# Changing a nanobody against Lectin-D2

The target is Lectin-D2 from Phytolacca americana: APECGERASGKRCPNGKCCSQWGYCGTTDNYCGQGCQSQCDYWRCGRDFGGRLCEEDMCCSKYGWCGYSDDHCEDGCQSQCD

The starting nanobody, numbered sequentially along its chain: QVQLQESGGGLVQPGGSLRLSCAASGSTSTFQLMGWYRQTPGNQRELVATIRRRGRTNYADSLKGRFTISRENAENTVYLQMNSLKPEDTAIYYCKYILVESPPIFYDYWGQGTQVTVSS

Predicted starting complex, target first:
């Protein structure tokens, strides 16, 4: 049965995850890309995204992307930095 | 495949201490995030603490420094030292690991849970 979205009475995914067009929760392009119903900016963050903080204590890169790499967590990191 | 096993839970008196451990089997990869969550009946799991590969820690505000998270990367093991335990800390404690296989592919792994009971 669907976990989220229109077919699940508008439920949102836990932990900020994307709701796919089919009503399932995940974080890959199949969930966050075309047809995503809610929380579609899971991987985005920082000043250009309302100051959004990344889930799972990920760093926000200077370009507004969530991740754990040095490129996210060092030079120009916007939040939850090393 | 990857399996997480908690240990160290049990019954303890108020003011006591417990040390939880969680070890991963089935993988030699370095996990990007390790952490502990807890759950009481009728409630959602709540964050206790997380620790990143390079050691940055994050704690739930309510802990007031009573809990300390640490990790041993060579053994893929995470620890939670719980001091000054209170009855309100009674819960099932779960470890959670995050592995980044090939960005943006993330795998969430959860342990089976270990009961911590604080009673007088």
């Amino acid at each position: 049965a669907p976990e989220c979205g229109e077919r699940a009475s508008g439920k949102r995914c836990p932990n900020g995850k994307c709701c796919s067009q089919w009503g399932y929760c995940g974080t890959t392009d199949n969930y966050c890309g075309q047809g995503c119903q809610s929380q579609c900016d899971y991987w985005r963050c920082g000043r250009d995204f309302g100051g959004r903080l990344c889930e799972e204590d990920m760093c926000c890169s200077k370009y507004g992307w969530c991740g754990y790499s040095d490129d996210h967590c060092e030079d120009g990191c916007q939040s939850q930095c090393d | 495949q990857v399996q997480l096993q908690e240990s160290g839970g049990g019954l303890v008196q108020p003011g006591g201490s417990l040390r939880l451990s969680c070890a991963a089997s089935g993988s030699t990869s370095t996990f990007q995030l390790m952490g502990w969550y807890r759950q009481t009946p009728g409630n959602q799991r709540e964050l206790v603490a997380t620790i990143r590969r390079r050691g940055r820690t994050n704690y739930a505000d309510s802990l007031k420094g009573r809990f300390t998270i640490s990790r041993e990367n060579a053994e893929n093991t995470v620890y939670l030292q719980m001091n000054s335990l209170k009855p309100e800390d009674t819960a099932i404690y779960y470890c959670k690991y995050i592995l980044v296989e090939s960005p943006p592919i993330f795998y969430d792994y959860w342990g089976q849970g270990t009961q911590v009971t604080v009673s007088s």

All structures and binding outcomes here are computed predictions, not laboratory measurements.

## Tyrosine in place of Leu33, proline in place of Arg52

In the starting design, our first reference, CDR1's Leu33 rests against target Glu56. CDR2's Arg52 hydrogen-bonds to the target backbone at Asp57, Gln80 and Cys81, touches Tyr68 and forms a salt bridge with Asp82. Would these changes help or hurt the interaction?

They are predicted to hurt badly, and the reference stays. The variant cannot be placed reliably on the target. Proline lacks arginine's charge and hydrogen-bond donors, a plausible cause, though the tyrosine may also contribute.

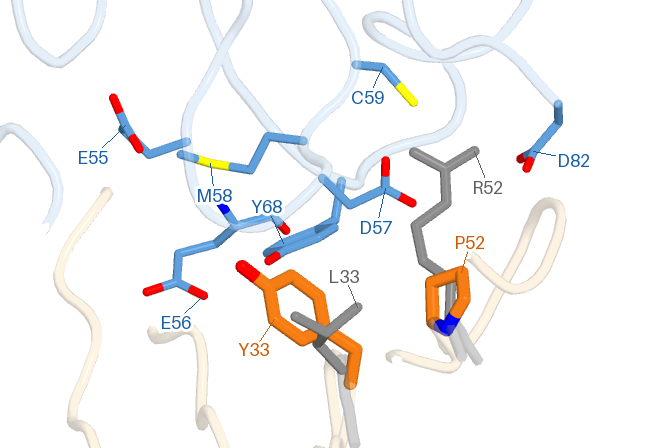
Tyr33 and Pro52 in place of leucine and arginine, overlaid on the earlier pose near target Glu56, Asp57, Tyr68 and Asp82, with old side chains gray, new ones orange and target residues blue. Dashes in these pictures mark polar contacts in a single prediction; a bond that most other predictions lack is treated as absent in the text.

## Isoleucine in place of Gln32

The binder's Gln32, in CDR1, lies against target Tyr68. How does isoleucine here compare with the reference?

It probably underperforms by a wide margin and is dropped. No dependable pose emerges, so contacts cannot explain the loss. This position may prefer a polar side chain.

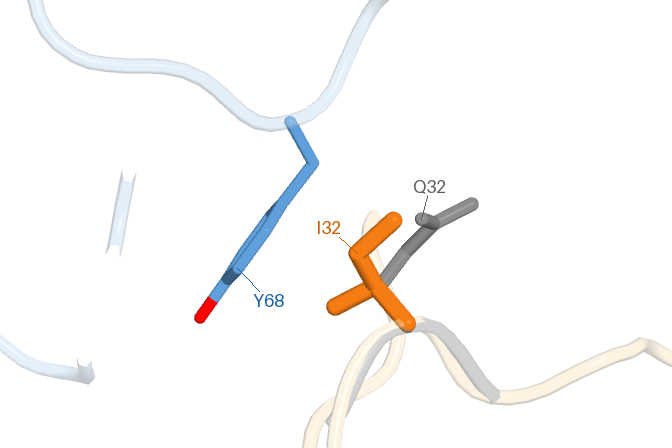
Isoleucine in place of Gln32, overlaid on the earlier pose beside target Tyr68.

## Leucine in place of Phe106

Phe106, in the binder's CDR3, touches target Trp43 and Met58. Does leucine make a tighter or a looser binder?

Tighter, by prediction, and this variant becomes the reference. Leu106 keeps only Trp43, but binder Ile98 now reaches target Tyr68, Val100 reaches Trp43 and Ile105 reaches Thr28. A smaller side chain that is still hydrophobic may let the whole loop settle closer.

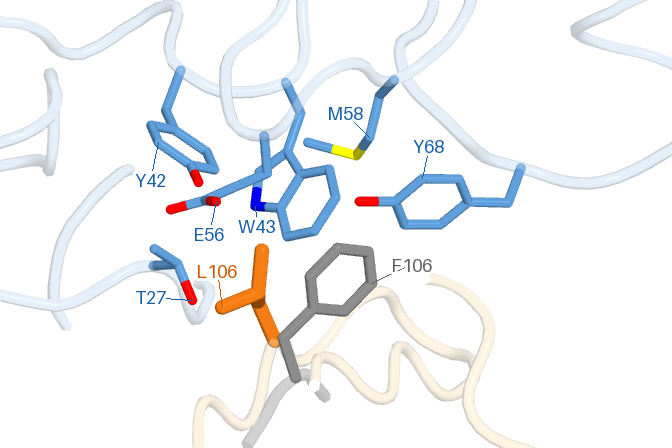
Leucine in place of Phe106, among target Tyr42, Trp43 and Met58.

## Valine in place of Leu33

The binder's Leu33 now touches both Glu56 and Tyr68 on the target. Is valine likely to strengthen, weaken or preserve binding?

It greatly weakens binding, by this estimate, so leucine stays. Val33 retains Tyr68 but misses Glu56, and binder Ile105 leaves target Thr28. Valine is shorter and branches next to the backbone, which may fit this space poorly.

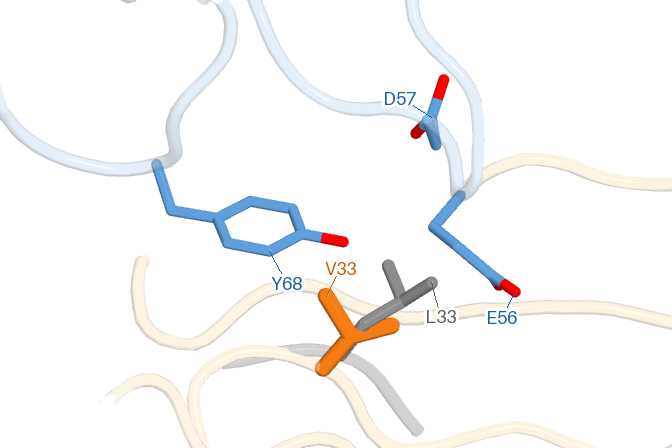
Valine in place of Leu33, near target Glu56 and Tyr68.

## Arginine in place of Pro104, phenylalanine in place of Leu106

Both of the original CDR3 residues in this trial lean on target Trp43. Would the pair of changes help or hurt?

The prediction is that they hurt, and neither is kept. Arg104 finds no lasting partner, while Phe106 touches target Trp43 and Tyr68. Binder Gln32 and Tyr37 gain hydrogen bonds, but Leu33 and Ile98 lose target Glu56, and Val100 loses Trp43. The binder seems to shift, and restoring the less favored phenylalanine may be partly responsible.

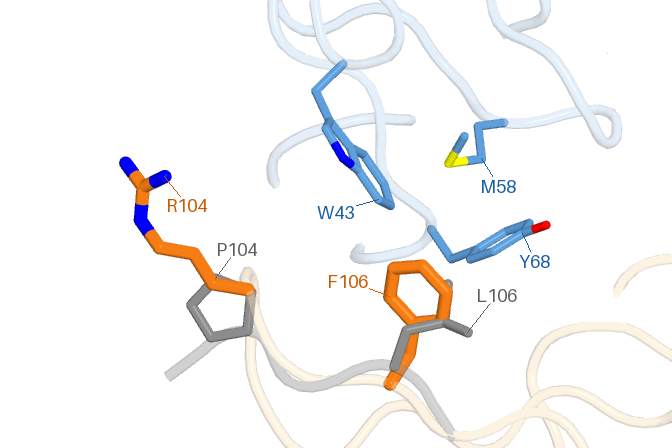
Arg104 and Phe106 in place of proline and leucine, near target Trp43, Met58 and Tyr68, with the old binder overlaid on the new pose.

## Aspartate in place of Ile105

Ile105, in the binder's CDR3, sits against target Thr28. How does aspartate measure up?

It probably matches the reference, which stays in place. Asp105 keeps Thr28 and hydrogen-bonds to target Thr27, as does the backbone of binder Leu106. The new bonds may only repay the cost of drawing a charged group out of water.

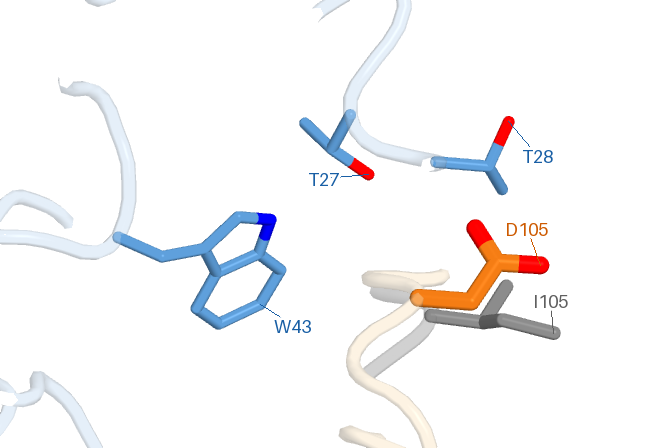
Aspartate in place of Ile105, beside target Thr27 and Thr28.

## Tryptophan in place of Ile105

With the binder's Ile105 still against target Thr28, would tryptophan give a tighter or a looser binder?

Looser, as modelled, so isoleucine remains. Trp105 still touches Thr28, but binder Val100 loses target Trp43. The large ring may push the loop out of position.

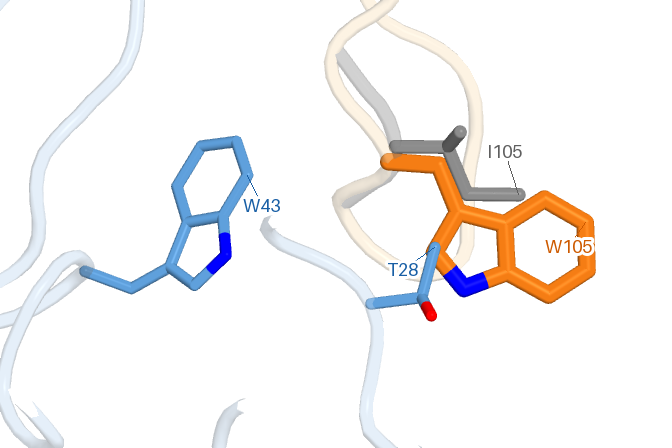
Tryptophan in place of Ile105, near target Thr28 and Trp43.

## Tryptophan in place of Pro104, arginine in place of Leu106

The binder's Pro104 and Leu106 both meet target Trp43. Should these changes strengthen, weaken or preserve binding?

They are expected to weaken it and are discarded. Trp104 makes no stable contact. Arg106 forms a salt bridge with target Glu56, while binder Leu33 and Ile98 lose that residue. One new charge pair apparently cannot make up for the lost packing, though the two changes cannot be judged separately.

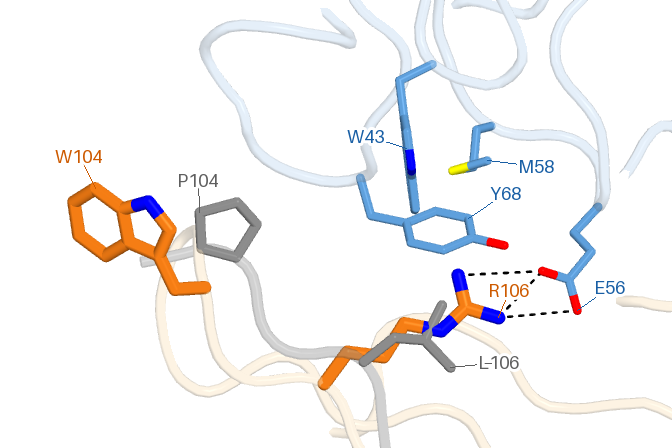
Trp104 and Arg106 in place of proline and leucine, near target Trp43 and Glu56, with the old binder overlaid on the new pose.

## Isoleucine in place of Leu33, histidine in place of Arg52

Binder Leu33 touches target Glu56 and Tyr68. Binder Arg52 now forms salt bridges with target Asp57 and Asp82 and hydrogen bonds to the backbone of Asp57 and Gln80. Would these replacements help or hurt?

They hurt severely in the prediction, leaving the reference unchanged. The binder's placement becomes uncertain. Either change could be responsible: isoleucine branches as valine does, and histidine is shorter than arginine and usually uncharged.

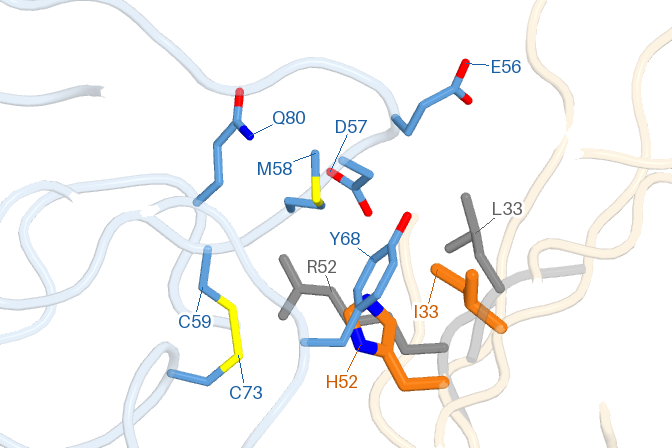
Ile33 and His52 in place of leucine and arginine, near target Glu56, Asp57, Tyr68 and Gln80.

## Aspartate in place of Gln32, phenylalanine in place of Pro104

Binder Gln32 contacts target Tyr68, and binder Pro104 contacts target Trp43. How does this variant fare against the reference?

It probably outperforms it, and both changes carry forward. Asp32 keeps Tyr68, and Phe104 spans target Trp43 and Trp65, although binder Ile105 loses Thr28. The added aromatic contact could help, as could a shorter polar residue at 32, but this trial isolates neither.

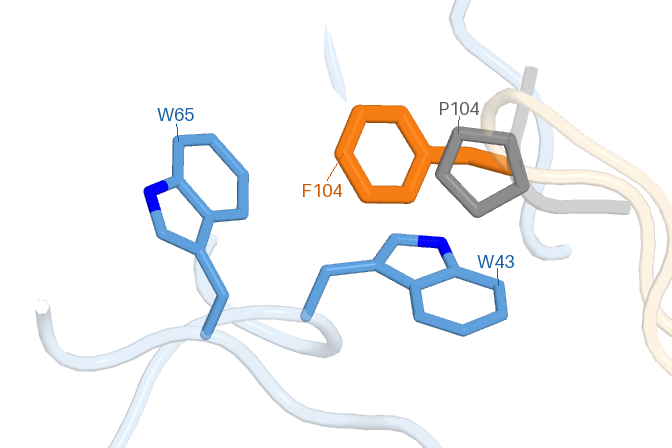
Phenylalanine in place of Pro104, beside target Trp43 and Trp65.

## Serine in place of Asn58

Asn58, in the binder's CDR2, only grazes target Asp57. Is the serine variant tighter or looser?

Neither; its predicted affinity is about the same, and asparagine stays. Ser58 is just as marginal a contact, and binder Leu33 slips off target Glu56. Position 58 seems too peripheral for this small polar swap to matter.

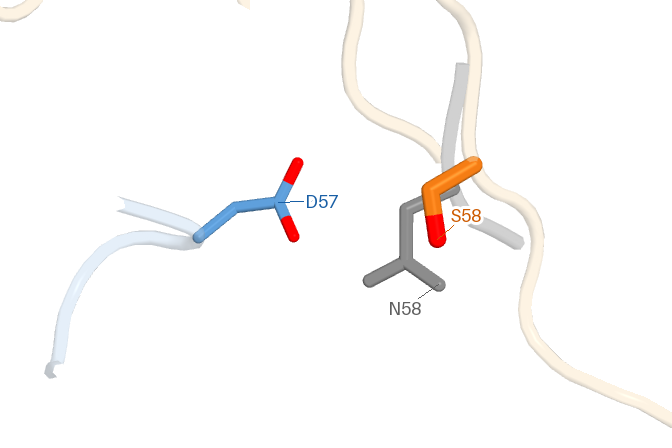
Serine in place of Asn58, near target Asp57.

## Proline in place of Phe104, glutamate in place of Asp108

In CDR3, Phe104 touches target Trp43 and Trp65, while Asp108 pairs with target Lys17 and sits near the like-charged Glu56. Do these changes strengthen, weaken or preserve binding?

They strengthen it, by this estimate, giving a new reference. Pro104 touches only Trp43, and binder Ile105 regains target Thr28. Glu108 has the same charged neighbors as before. Proline may steady the loop, or glutamate's extra length may improve the salt bridge. Either way, the Trp65 contact appears dispensable.

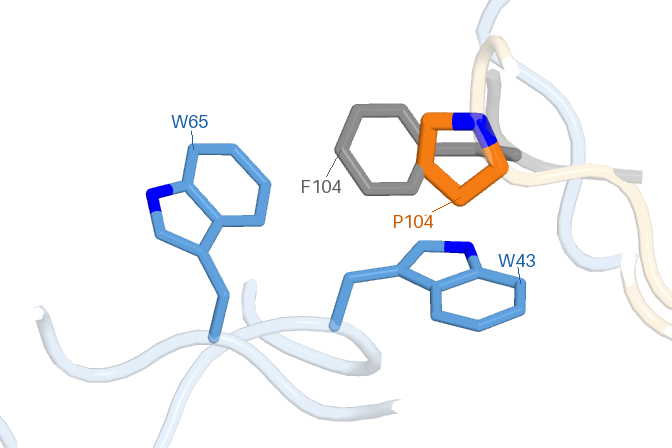
Proline in place of Phe104, beside target Trp43 and Trp65.

## Leucine in place of Arg56, proline in place of Val100

CDR2's Arg56 lies against target Cys81 and hydrogen-bonds to its backbone. CDR3's Val100 touches target Trp43 and Tyr68. Would these changes help or hurt?

They are computed to hurt badly, so neither is adopted. No trustworthy pose is found. Leucine gives up the side-chain hydrogen bond and proline may distort CDR3, but their shares of the loss are unknown.

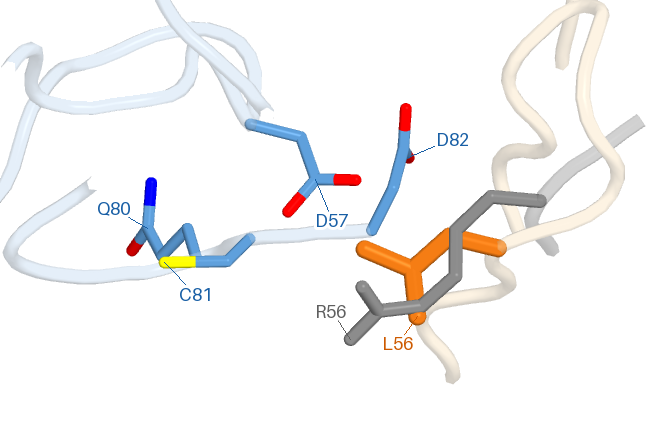
Leucine in place of Arg56, near target Asp57, Gln80, Cys81 and Asp82.

## Tryptophan in place of Arg56, threonine in place of Ile98

Binder Arg56 holds target Cys81, and Ile98, in CDR3, touches target Glu56 and Tyr68. How does this pair of changes compare with the reference?

It probably matches the reference and is not carried forward. Trp56 rests on target Asp57, and Thr98 keeps only Tyr68. Binder Phe31 gains target Tyr68, Ser69 and Asp70, perhaps offsetting losses that include binder Arg52's salt bridge to Asp57. Arginine thus seems replaceable at 56, at least in this combination.

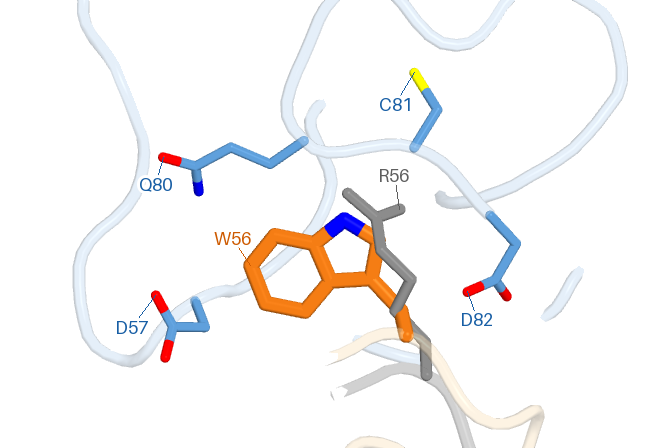
Tryptophan in place of Arg56, near target Asp57 and Cys81.

## Glycine in place of Lys96, alanine in place of Leu106

In CDR3, Lys96 forms a salt bridge with target Glu56, and Leu106 now nestles against target Tyr42 and Trp43. Is this variant tighter or looser?

It is predicted to be much looser and is set aside. Gly96 has no persistent contact, Ala106 keeps only Trp43, and binder Ile98 loses target Tyr68. Losing the charge pair and shrinking the hydrophobic side chain could each be costly.

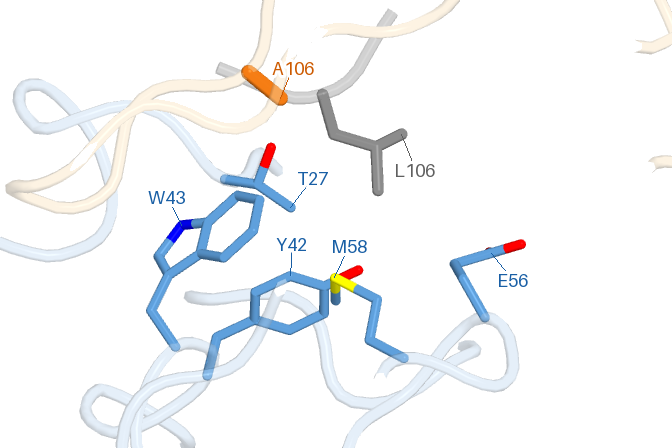
Alanine in place of Leu106, near target Tyr42 and Trp43.

## Glutamine in place of Leu106

Given that binder Leu106 touches target Tyr42 and Trp43, would glutamine alone strengthen, weaken or preserve binding?

It sharply weakens predicted binding, so leucine stays. Gln106 keeps Trp43 but not Tyr42, while binder Ile98 loses target Tyr68 and Val100 loses Trp43. Glutamine is close to leucine in size, which suggests that its polar amide is what suits this aromatic patch poorly.

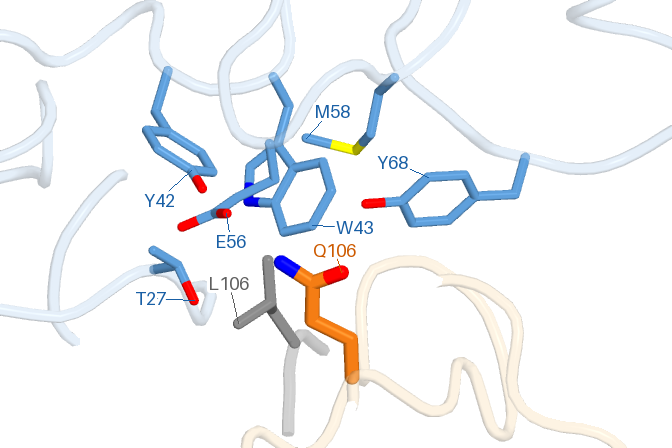
Glutamine in place of Leu106, near target Tyr42, Trp43 and Tyr68.

## Tyrosine in place of Pro104

The binder's Pro104 rests on target Trp43. Would tyrosine help or hurt?

It is expected to hurt, and proline remains. Like phenylalanine, Tyr104 reaches target Trp43 and Trp65 while binder Ile105 loses Thr28. Proline's hold on the loop's shape may be worth more than the extra ring contact, which also cautions against crediting Phe104 for the earlier gain.

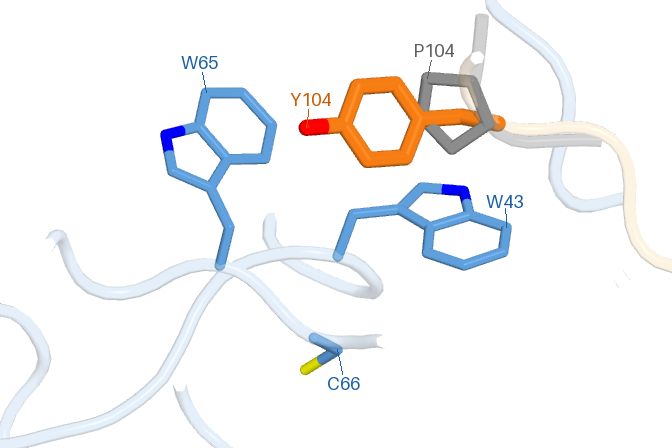
Tyrosine in place of Pro104, beside target Trp43 and Trp65.

## The resulting design

The best design has aspartate in place of Gln32, leucine in place of Phe106 and glutamate in place of Asp108. It is predicted to bind far better than the start, with a confidently modelled interface.

Its sequence: QVQLQESGGGLVQPGGSLRLSCAASGSTSTFDLMGWYRQTPGNQRELVATIRRRGRTNYADSLKGRFTISRENAENTVYLQMNSLKPEDTAIYYCKYILVESPPILYEYWGQGTQVTVSS

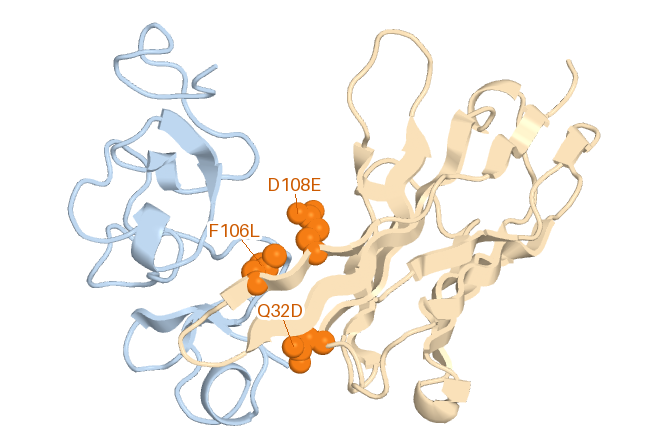
The whole final complex, with the target pale blue, the binder pale orange and side chains that differ from the start as orange spheres.

## What does Lectin-D2 want from a binder?

The predictions favor compact hydrophobic side chains against the target's Tyr42, Trp43 and Tyr68, supplied by binder Leu33, Ile98, Val100, Pro104 and Leu106. Leucine is the best-supported choice at 33 and 106. Position 32, also beside Tyr68, seems to prefer a polar residue.

The favored design also pairs charges: binder Arg52 with target Asp57 and Asp82, Arg54 with Asp70, Lys96 with Glu56, and Glu108 with Lys17. None of these binder positions is tested alone, but every variant lacking Arg52 or Lys96 fares far worse. Serine at 58, aspartate at 105, and tryptophan at 56 together with threonine at 98 are tolerated.

The predictions argue against isoleucine at 32, valine at 33, tyrosine at 104, tryptophan at 105, and phenylalanine or glutamine at 106. They favor a well-seated CDR3 over a larger side chain that reaches farther.